The starting design is an 89-residue minibinder against a peptidase M23 domain-containing protein from Actinomycetaceae.

Target: MLAGALSVSVAAWAGAAQPLRDAREPWLWPSGDPVPVARAFDDLEHNWLPGHRGVDLDVLVGSPVYAPADGTVVVAGVIVDRPVVSVSHGSVRSTFEPVEATVTPGDEVRKGDVIGHVASGHSPGALHWGVKSGPRTYHDPLRFLVGPIVLKPWE

Starting design: DLYYDENLSKEESYLIKEAHFRLKRIVAKYSGDKKKFKEDLEELINFINKFRNAASLYIYLTVKFFYFLKKNKKVKKMLRELNLKPEIV

Folding the sequences together gives this model.
Amino acid sequence: MLAGALSVSVAAWAGAAQPLRDAREPWLWPSGDPVPVARAFDDLEHNWLPGHRGVDLDVLVGSPVYAPADGTVVVAGVIVDRPVVSVSHGSVRSTFEPVEATVTPGDEVRKGDVIGHVASGHSPGALHWGVKSGPRTYHDPLRFLVGPIVLKPWE
Amino acid sequence: DLYYDENLSKEESYLIKEAHFRLKRIVAKYSGDKKKFKEDLEELINFINKFRNAASLYIYLTVKFFYFLKKNKKVKKMLRELNLKPEIV
């Protein structure tokens, strides 16, 4: 039962991903724990093409949203007609919608801090999470989540 | 259904099913032997962690793993009683 290991043990992929993971602590899922991804990021050839510029996470309305990494709140409020929270992590920014903020612009947050609660109005997958490094430069948020699973004491 | 199911190779799909079945067997076979349970769970976790460089597969493996733990009240209670908290670091 080892035939499947050939497709996932490709050494070239392992080498390409290491600088990002080695240089940075893995991010926390904004849901706290991994949840189903209702709609994935569209890895488009060009940044001007239409497509999904984040991921939609399958969580319940009212669920807490956690800061995926240390950062500074840069948006917390209604943009057009949706509540939005954005956190700058330095070179990149996370945006979460629709999210009723429990934080205020300028607040510093640590990885794992609650920054708001999922609001209604987005389906499928009640929480949209985007990661960007420029006005039209988007990244697949899931690439930031590849830390190892460990067993820790509950406390 | 997880969104990534149709984008995975046959081999990747097999690995996900194998990890899921192993987790179910570990839980089903628990007979009060905390050490054996922890060892089996650690072995499964180590197996999953080997795929960290295959991001899509790894994400799917971790989602399946934590979703099972979240959904299964017996396992949640067992992990708390054993003082074992799986998490991504």
């Amino acid at each position: 039962m080892l035939a499947g290991a050939l497709s996932v043990s490709v050494a070239a992929w392992a080498g390409a991903a290491q600088p990002l993971r080695d240089a940075r602590e893995p991010w926390l899922w904004p849901s706290g724990d991994p949840v189903p991804v209702a709609r994935a990021f569209d890895d488009l050839e060009h940044n001007w093409l239409p497509g999904h510029r984040g991921v939609d996470l399958d969580v319940l309305v009212g669920s807490p949203v956690y800061a995926p990494a240390d950062g500074t709140v840069v948006v917390a409020g209604v943009i057009v007609d949706r509540p939005v929270v954005s956190v700058s992590h330095g070179s990149v920014r996370s945006t979460f919608e629709p999210v009723e903020a429990t934080v205020t612009p300028g607040d510093e947050v640590r990885k794992g801090d609650v920054i708001g609660h999922v609001a209604s109005g987005h389906s499928p997958g009640a929480l949209h999470w985007g990661v960007k490094s420029g006005p039209r430069t988007y990244h697949d948020p899931l690439r930031f989540l590849v830390g190892p699973i460990v067993l820790k004491p509950w406390e | 259904d997880l969104y990534y199911d149709e984008n995975l190779s046959k081999e990747e799909s097999y690995l996900i099913k194998e990890a899921h079945f192993r987790l179910k067997r570990i839980v089903a076979k628990y007979s009060g032997d905390k050490k054996k349970f922890k060892e089996d769970l650690e072995e499964l976790i180590n197996f999953i962690n080997k795929f960290r460089n295959a991001a899509s597969l790894y994400i799917y493996l971790t989602v399946k793993f934590f979703y099972f733990l979240k959904k299964n009240k017996k396992v949640k209670k067992m992990l708390r009683e054993l003082n074992l908290k799986p998490e991504i670091v």

The binder's last strand pairs with the target's V150 and K152. Its third helix leans on target I149 and L151, while its fourth covers target W29, P34 to P36, and V146 to I149. All structures and binding effects here are computed rather than measured. Every mutation is in the binder and is judged against the running best.

## Mutant 1: F66P

Problem: F66, in the fourth helix, rests against target P34 and I149. What does F66P do?

Solution: The mutant is a poorer predicted binder and is dropped. It cannot be placed reliably, probably because proline both removes the aromatic ring and disturbs the helix.

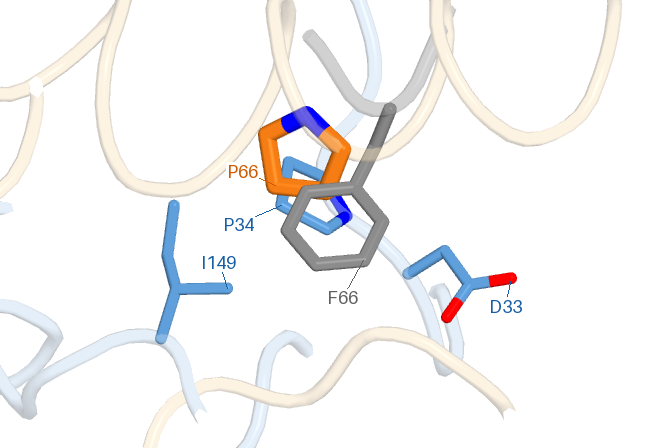
F66P near target D33, P34 and I149, with the old side chain gray, the new one orange and target residues blue. These views use one predicted model apiece and draw its polar contacts as dashes; some don't hold up in repeat predictions, and the text doesn't count them.

## Mutant 2: Y67Q

Problem: Y67, in the same helix, lies against target P36. How does Y67Q fare?

Solution: The predicted effect is strongly positive, making this the running best. Q67 still meets P36, and binder F66 now also reaches target D33. A slimmer polar side chain may let the helix settle more comfortably.

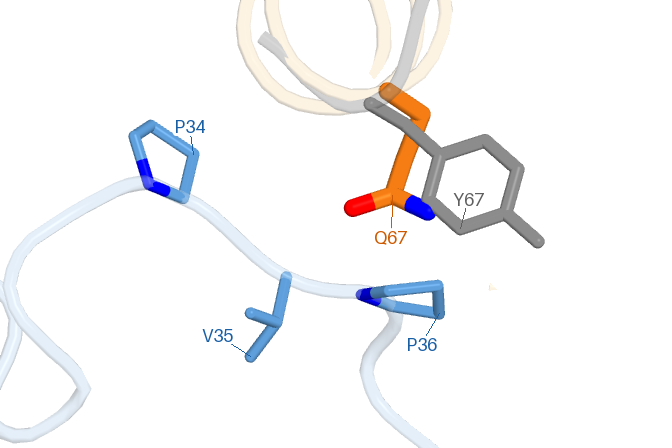
Y67Q beside target P34, V35 and P36.

## Mutant 3: K85E

Problem: K85, in the strand, pairs its backbone with target K152 and touches target W154. What follows from K85E?

Solution: This is a much poorer predicted binder and is set aside. E85 keeps the pairing and hydrogen-bonds to W154, but binder contacts with target D33, P34 and V146 are lost elsewhere. Negative charge may be unwelcome near the target's acidic C-terminus.

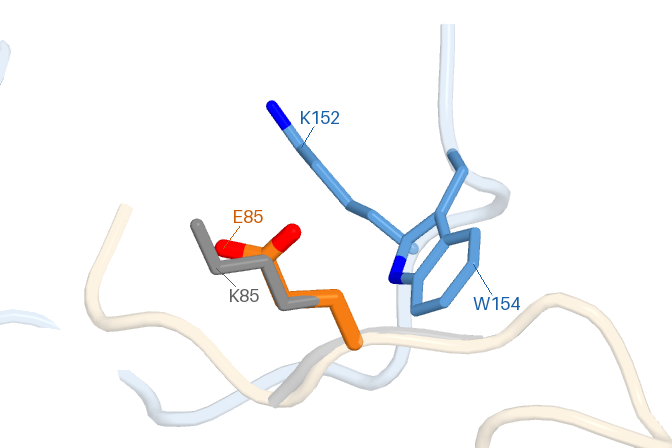
K85E with target K152 and W154.

## Mutant 4: Y14I and T62Q

Problem: Y14, in the second helix, has no lasting target contact; T62, in the fourth, touches target P34 and I149. What do Y14I and T62Q do together?

Solution: They give a better predicted binder, and both enter the running best. I14 makes no lasting contact either. Q62 keeps P34, leaves I149, and hydrogen-bonds to target W29 and the backbone of L145. Its longer polar reach is a plausible cause, though neither mutation is tested alone.

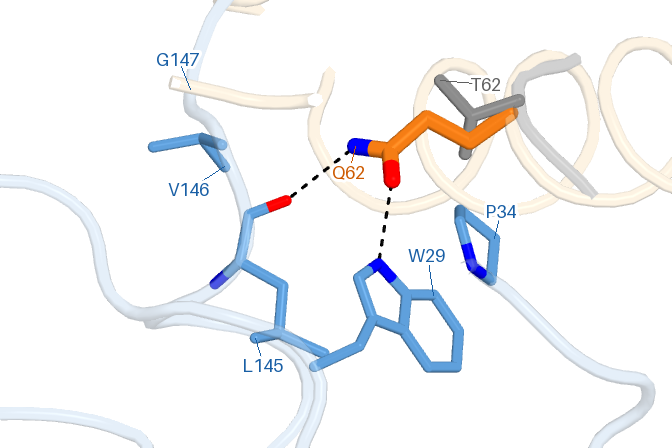
T62Q among target W29, P34 and L145.

## Mutant 5: V63T

Problem: V63, in the fourth helix, nestles against target W29, V35 and P36. What happens with V63T?

Solution: The predicted effect is strongly negative, so valine stays. No dependable binding position emerges. Threonine is nearly the same size, which suggests that its hydroxyl is what this nonpolar patch rejects.

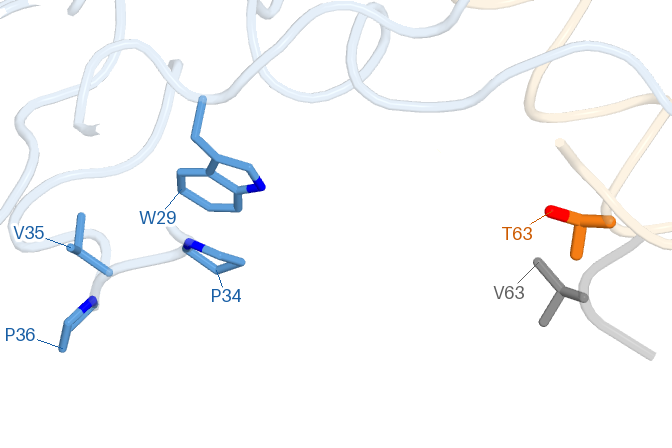
V63T facing target W29, V35 and P36.

## Mutant 6: E12L and N83S

Problem: E12, in the second helix, lacks a stable target contact; loop residue N83 lies against target W154 and bonds with it backbone to backbone. What comes of E12L with N83S?

Solution: The pair makes a poorer predicted binder, and neither is kept. L12 gains no stable contact, while S83 retains only the backbone bond. The binder shifts, losing contacts with target P36, I149 and L151. Either mutation could be responsible.

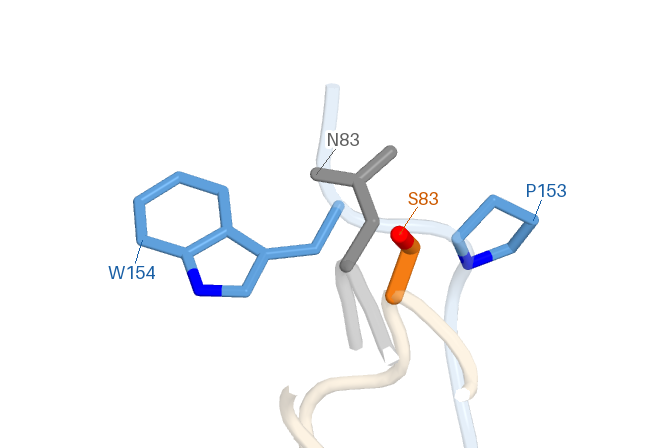
N83S beside target P153 and W154.

## Mutant 7: F66N

Problem: F66 now touches target D33, P34 and I149. What is the effect of F66N?

Solution: The predicted effect is negative, and F66 remains. N66 touches P34 and hydrogen-bonds to its backbone, but misses D33 and I149. The new bond apparently cannot replace the ring's broad coverage.

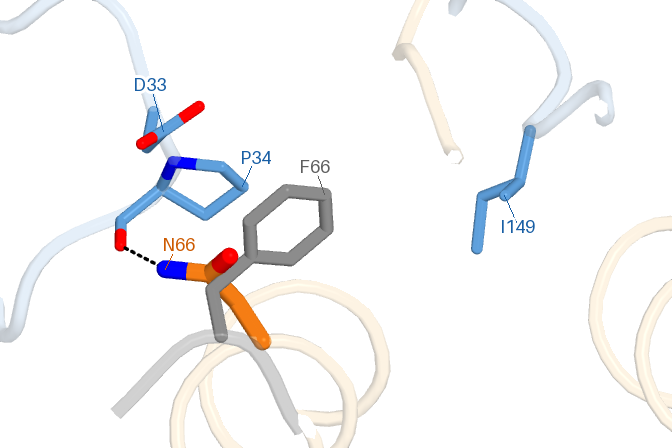
F66N with target D33, P34 and I149.

## Mutant 8: F66L

Problem: The same ring spans target D33, P34 and I149. How does F66L compare?

Solution: A much poorer predicted binder results, and it is discarded. Its placement is uncertain. With proline, asparagine and leucine all falling short, the site seems to need a large, flat side chain, beyond mere hydrophobicity.

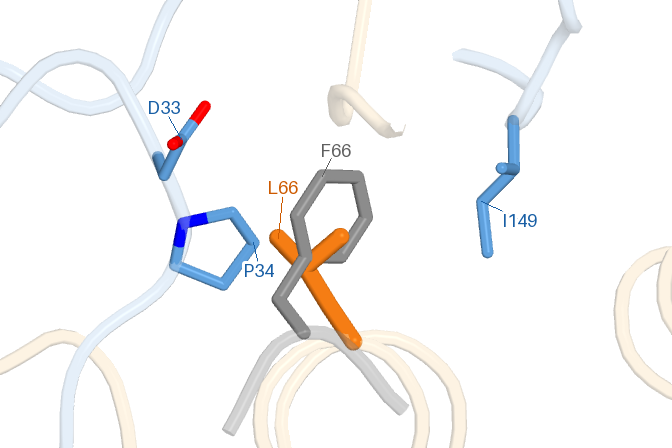
F66L near target D33, P34 and I149.

## Mutant 9: S56G

Problem: S56, in the fourth helix, makes no persistent target contact. What does S56G bring?

Solution: Serine stays, since the predicted effect is strongly negative. The mutant finds no reliable position. Direct contacts do not explain this; glycine may loosen a helix that carries much of the interface.

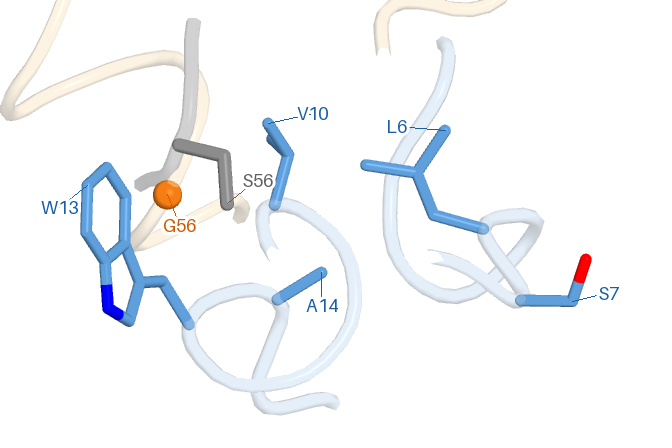
S56G with target L6, S7, V10, W13 and A14.

## Mutant 10: Y58F

Problem: Y58, in the fourth helix, touches target V146 and G147 and hydrogen-bonds to the G147 backbone. What changes with Y58F?

Solution: The mutant is a far poorer predicted binder and is not kept. F58 preserves the packing but cannot make the bond, and binder R52 loses its own bond to V146. Although binder Q62 now bonds to G147, the tyrosine hydroxyl appears to be an important anchor.

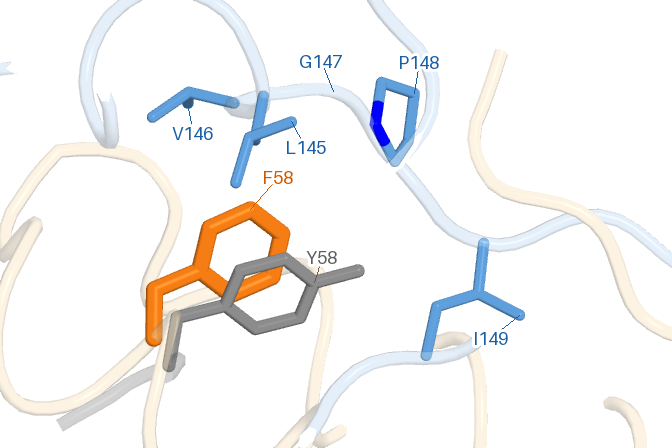
Y58F alongside target V146, G147 and P148.

## Mutant 11: Q67F

Problem: Q67 sits against target P36. Where does Q67F lead?

Solution: Its predicted effect is strongly negative, leaving glutamine in place. No trustworthy arrangement is found. Both phenylalanine and the original tyrosine trail glutamine, suggesting that bulky rings fit badly here.

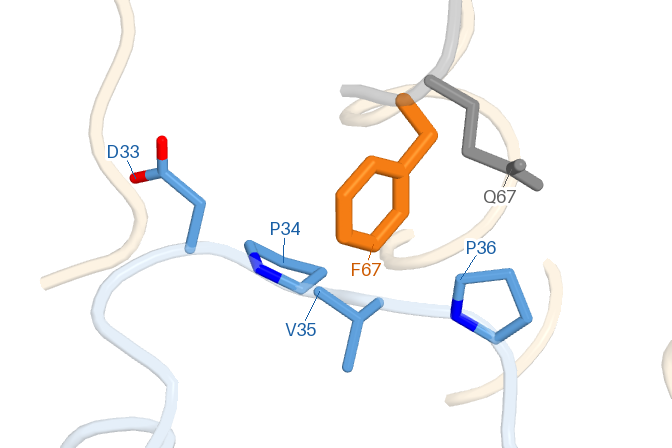
Q67F near target D33, P34, V35 and P36.

## Mutant 12: K85W

Problem: K85 pairs with target K152 and lies against W154. How does K85W perform?

Solution: The predicted effect is about neutral, so the running best stands. W85 keeps both interactions. Binder E87 loses its salt bridge to K152, while binder K70 gains one to target D33. Position 85 evidently needs no positive charge, though glutamate suits it poorly.

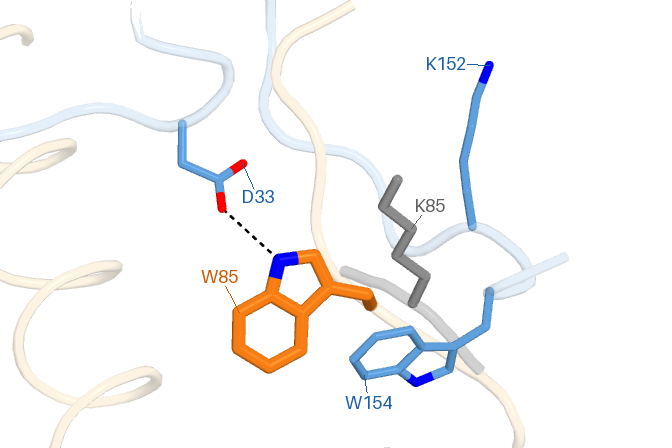
K85W with target D33, K152 and W154.

## Mutant 13: H20F

Problem: H20, in the second helix, has no regular contact with the target. What does H20F change?

Solution: This better predicted binder becomes the running best. F20 also stays off the target. Binder Y4 gains contact with target V37, while contacts with target P36, G147 and L151 thin out. These changes offer no clear explanation; improved packing within the binder is one possibility.

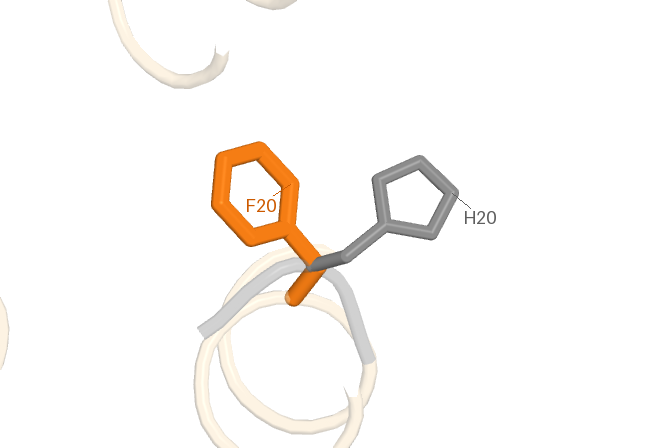
H20F, with no target residue close enough to draw.

## Mutant 14: V63T

Problem: V63 still meets target W29, V35 and P36. How does V63T behave with F20 present?

Solution: Again the mutant is a much poorer predicted binder and is dropped. It has no reliable placement, consistent with a hydroxyl being costly in this patch.

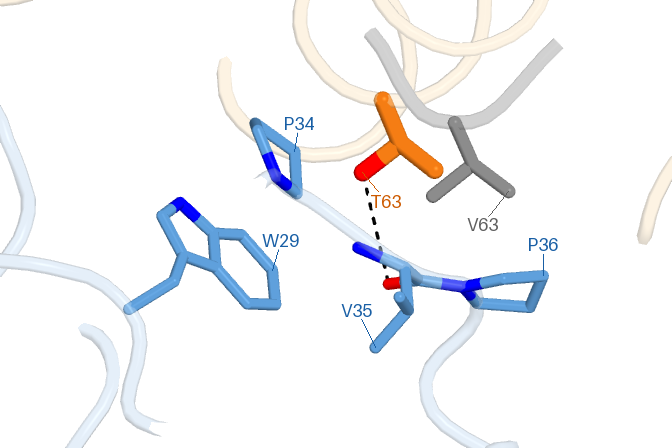
V63T beside target W29, V35 and P36.

## Mutant 15: I48M and V63T

Problem: I48, in the third helix, only grazes target I149; V63 contacts target W29, V35 and P36. What do I48M and V63T yield?

Solution: The predicted effect is strongly negative, and both are discarded. The complex is too uncertain to read. V63T alone does similar harm, so little can be learned about methionine at 48.

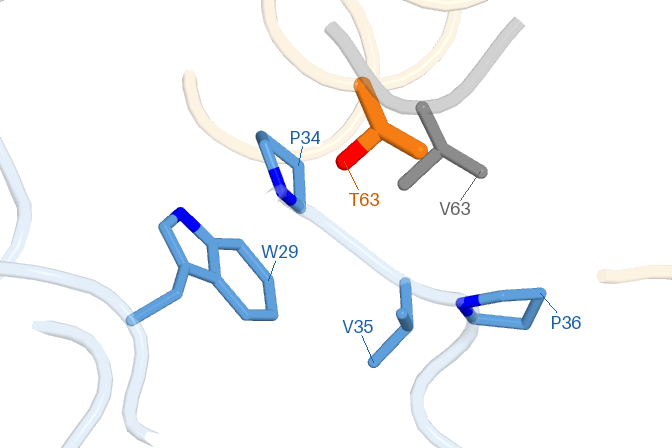
V63T against target W29, P34, V35 and P36.

## Mutant 16: Q67L and I88Y

Problem: Q67 now just brushes target P36; strand residue I88 touches target P34, G147 and I149. What results from Q67L with I88Y?

Solution: Together they make a much poorer predicted binder, so neither is adopted. No convincing placement appears. Tyrosine may crowd the site, or leucine may lack useful polarity; the two effects cannot be separated.

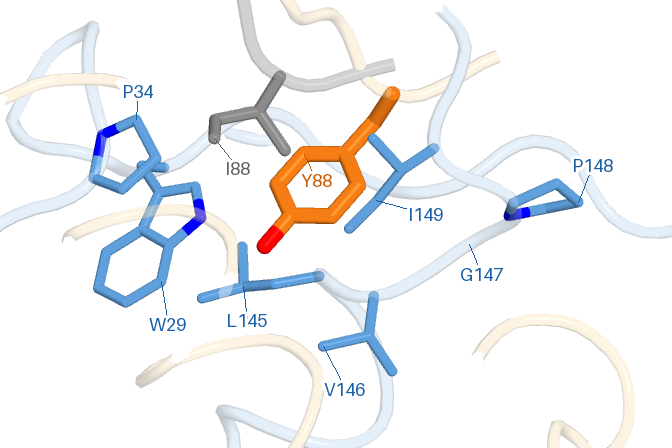
I88Y among target P34, G147 and I149.

## What the target wants

The best design overall is mutant 13, carrying Y14I, H20F, T62Q and Y67Q. It is a far better predicted binder than the start, with a confidently modelled interface.

Final design: DLYYDENLSKEESILIKEAFFRLKRIVAKYSGDKKKFKEDLEELINFINKFRNAASLYIYLQVKFFQFLKKNKKVKKMLRELNLKPEIV

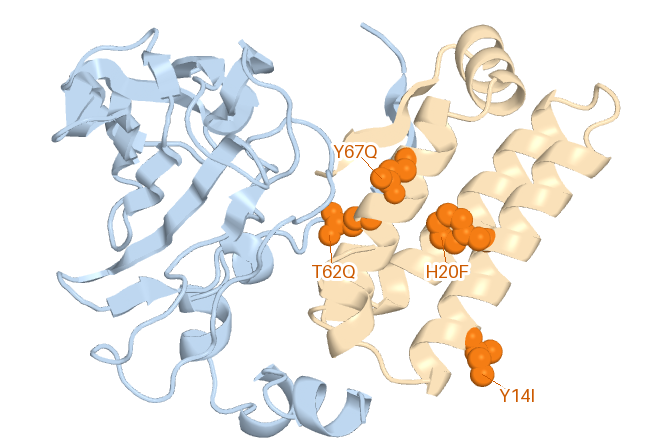
The final complex, with the target pale blue, the binder pale orange and the changed side chains as orange spheres.

The predictions favor a fourth helix with nonpolar V63 against target W29, V35 and P36, and aromatic F66 across target D33, P34 and I149. Around these they favor polar groups: the Y58 hydroxyl for the target's G147 backbone, glutamine at 67 and, less certainly, glutamine at 62 for target W29 and L145.

The final model also rests on binder K85, E87 and V89 pairing their backbones with target K152, V150 and P148. Binder L41 and I45 cover target L151, while N49 and R52 bond to the target backbone. Of these positions only 85 is tested, and it accepts lysine or tryptophan.

The predictions argue against glycine at 56, phenylalanine at 58, threonine at 63, proline, asparagine or leucine at 66, aromatic rings at 67, and glutamate at 85.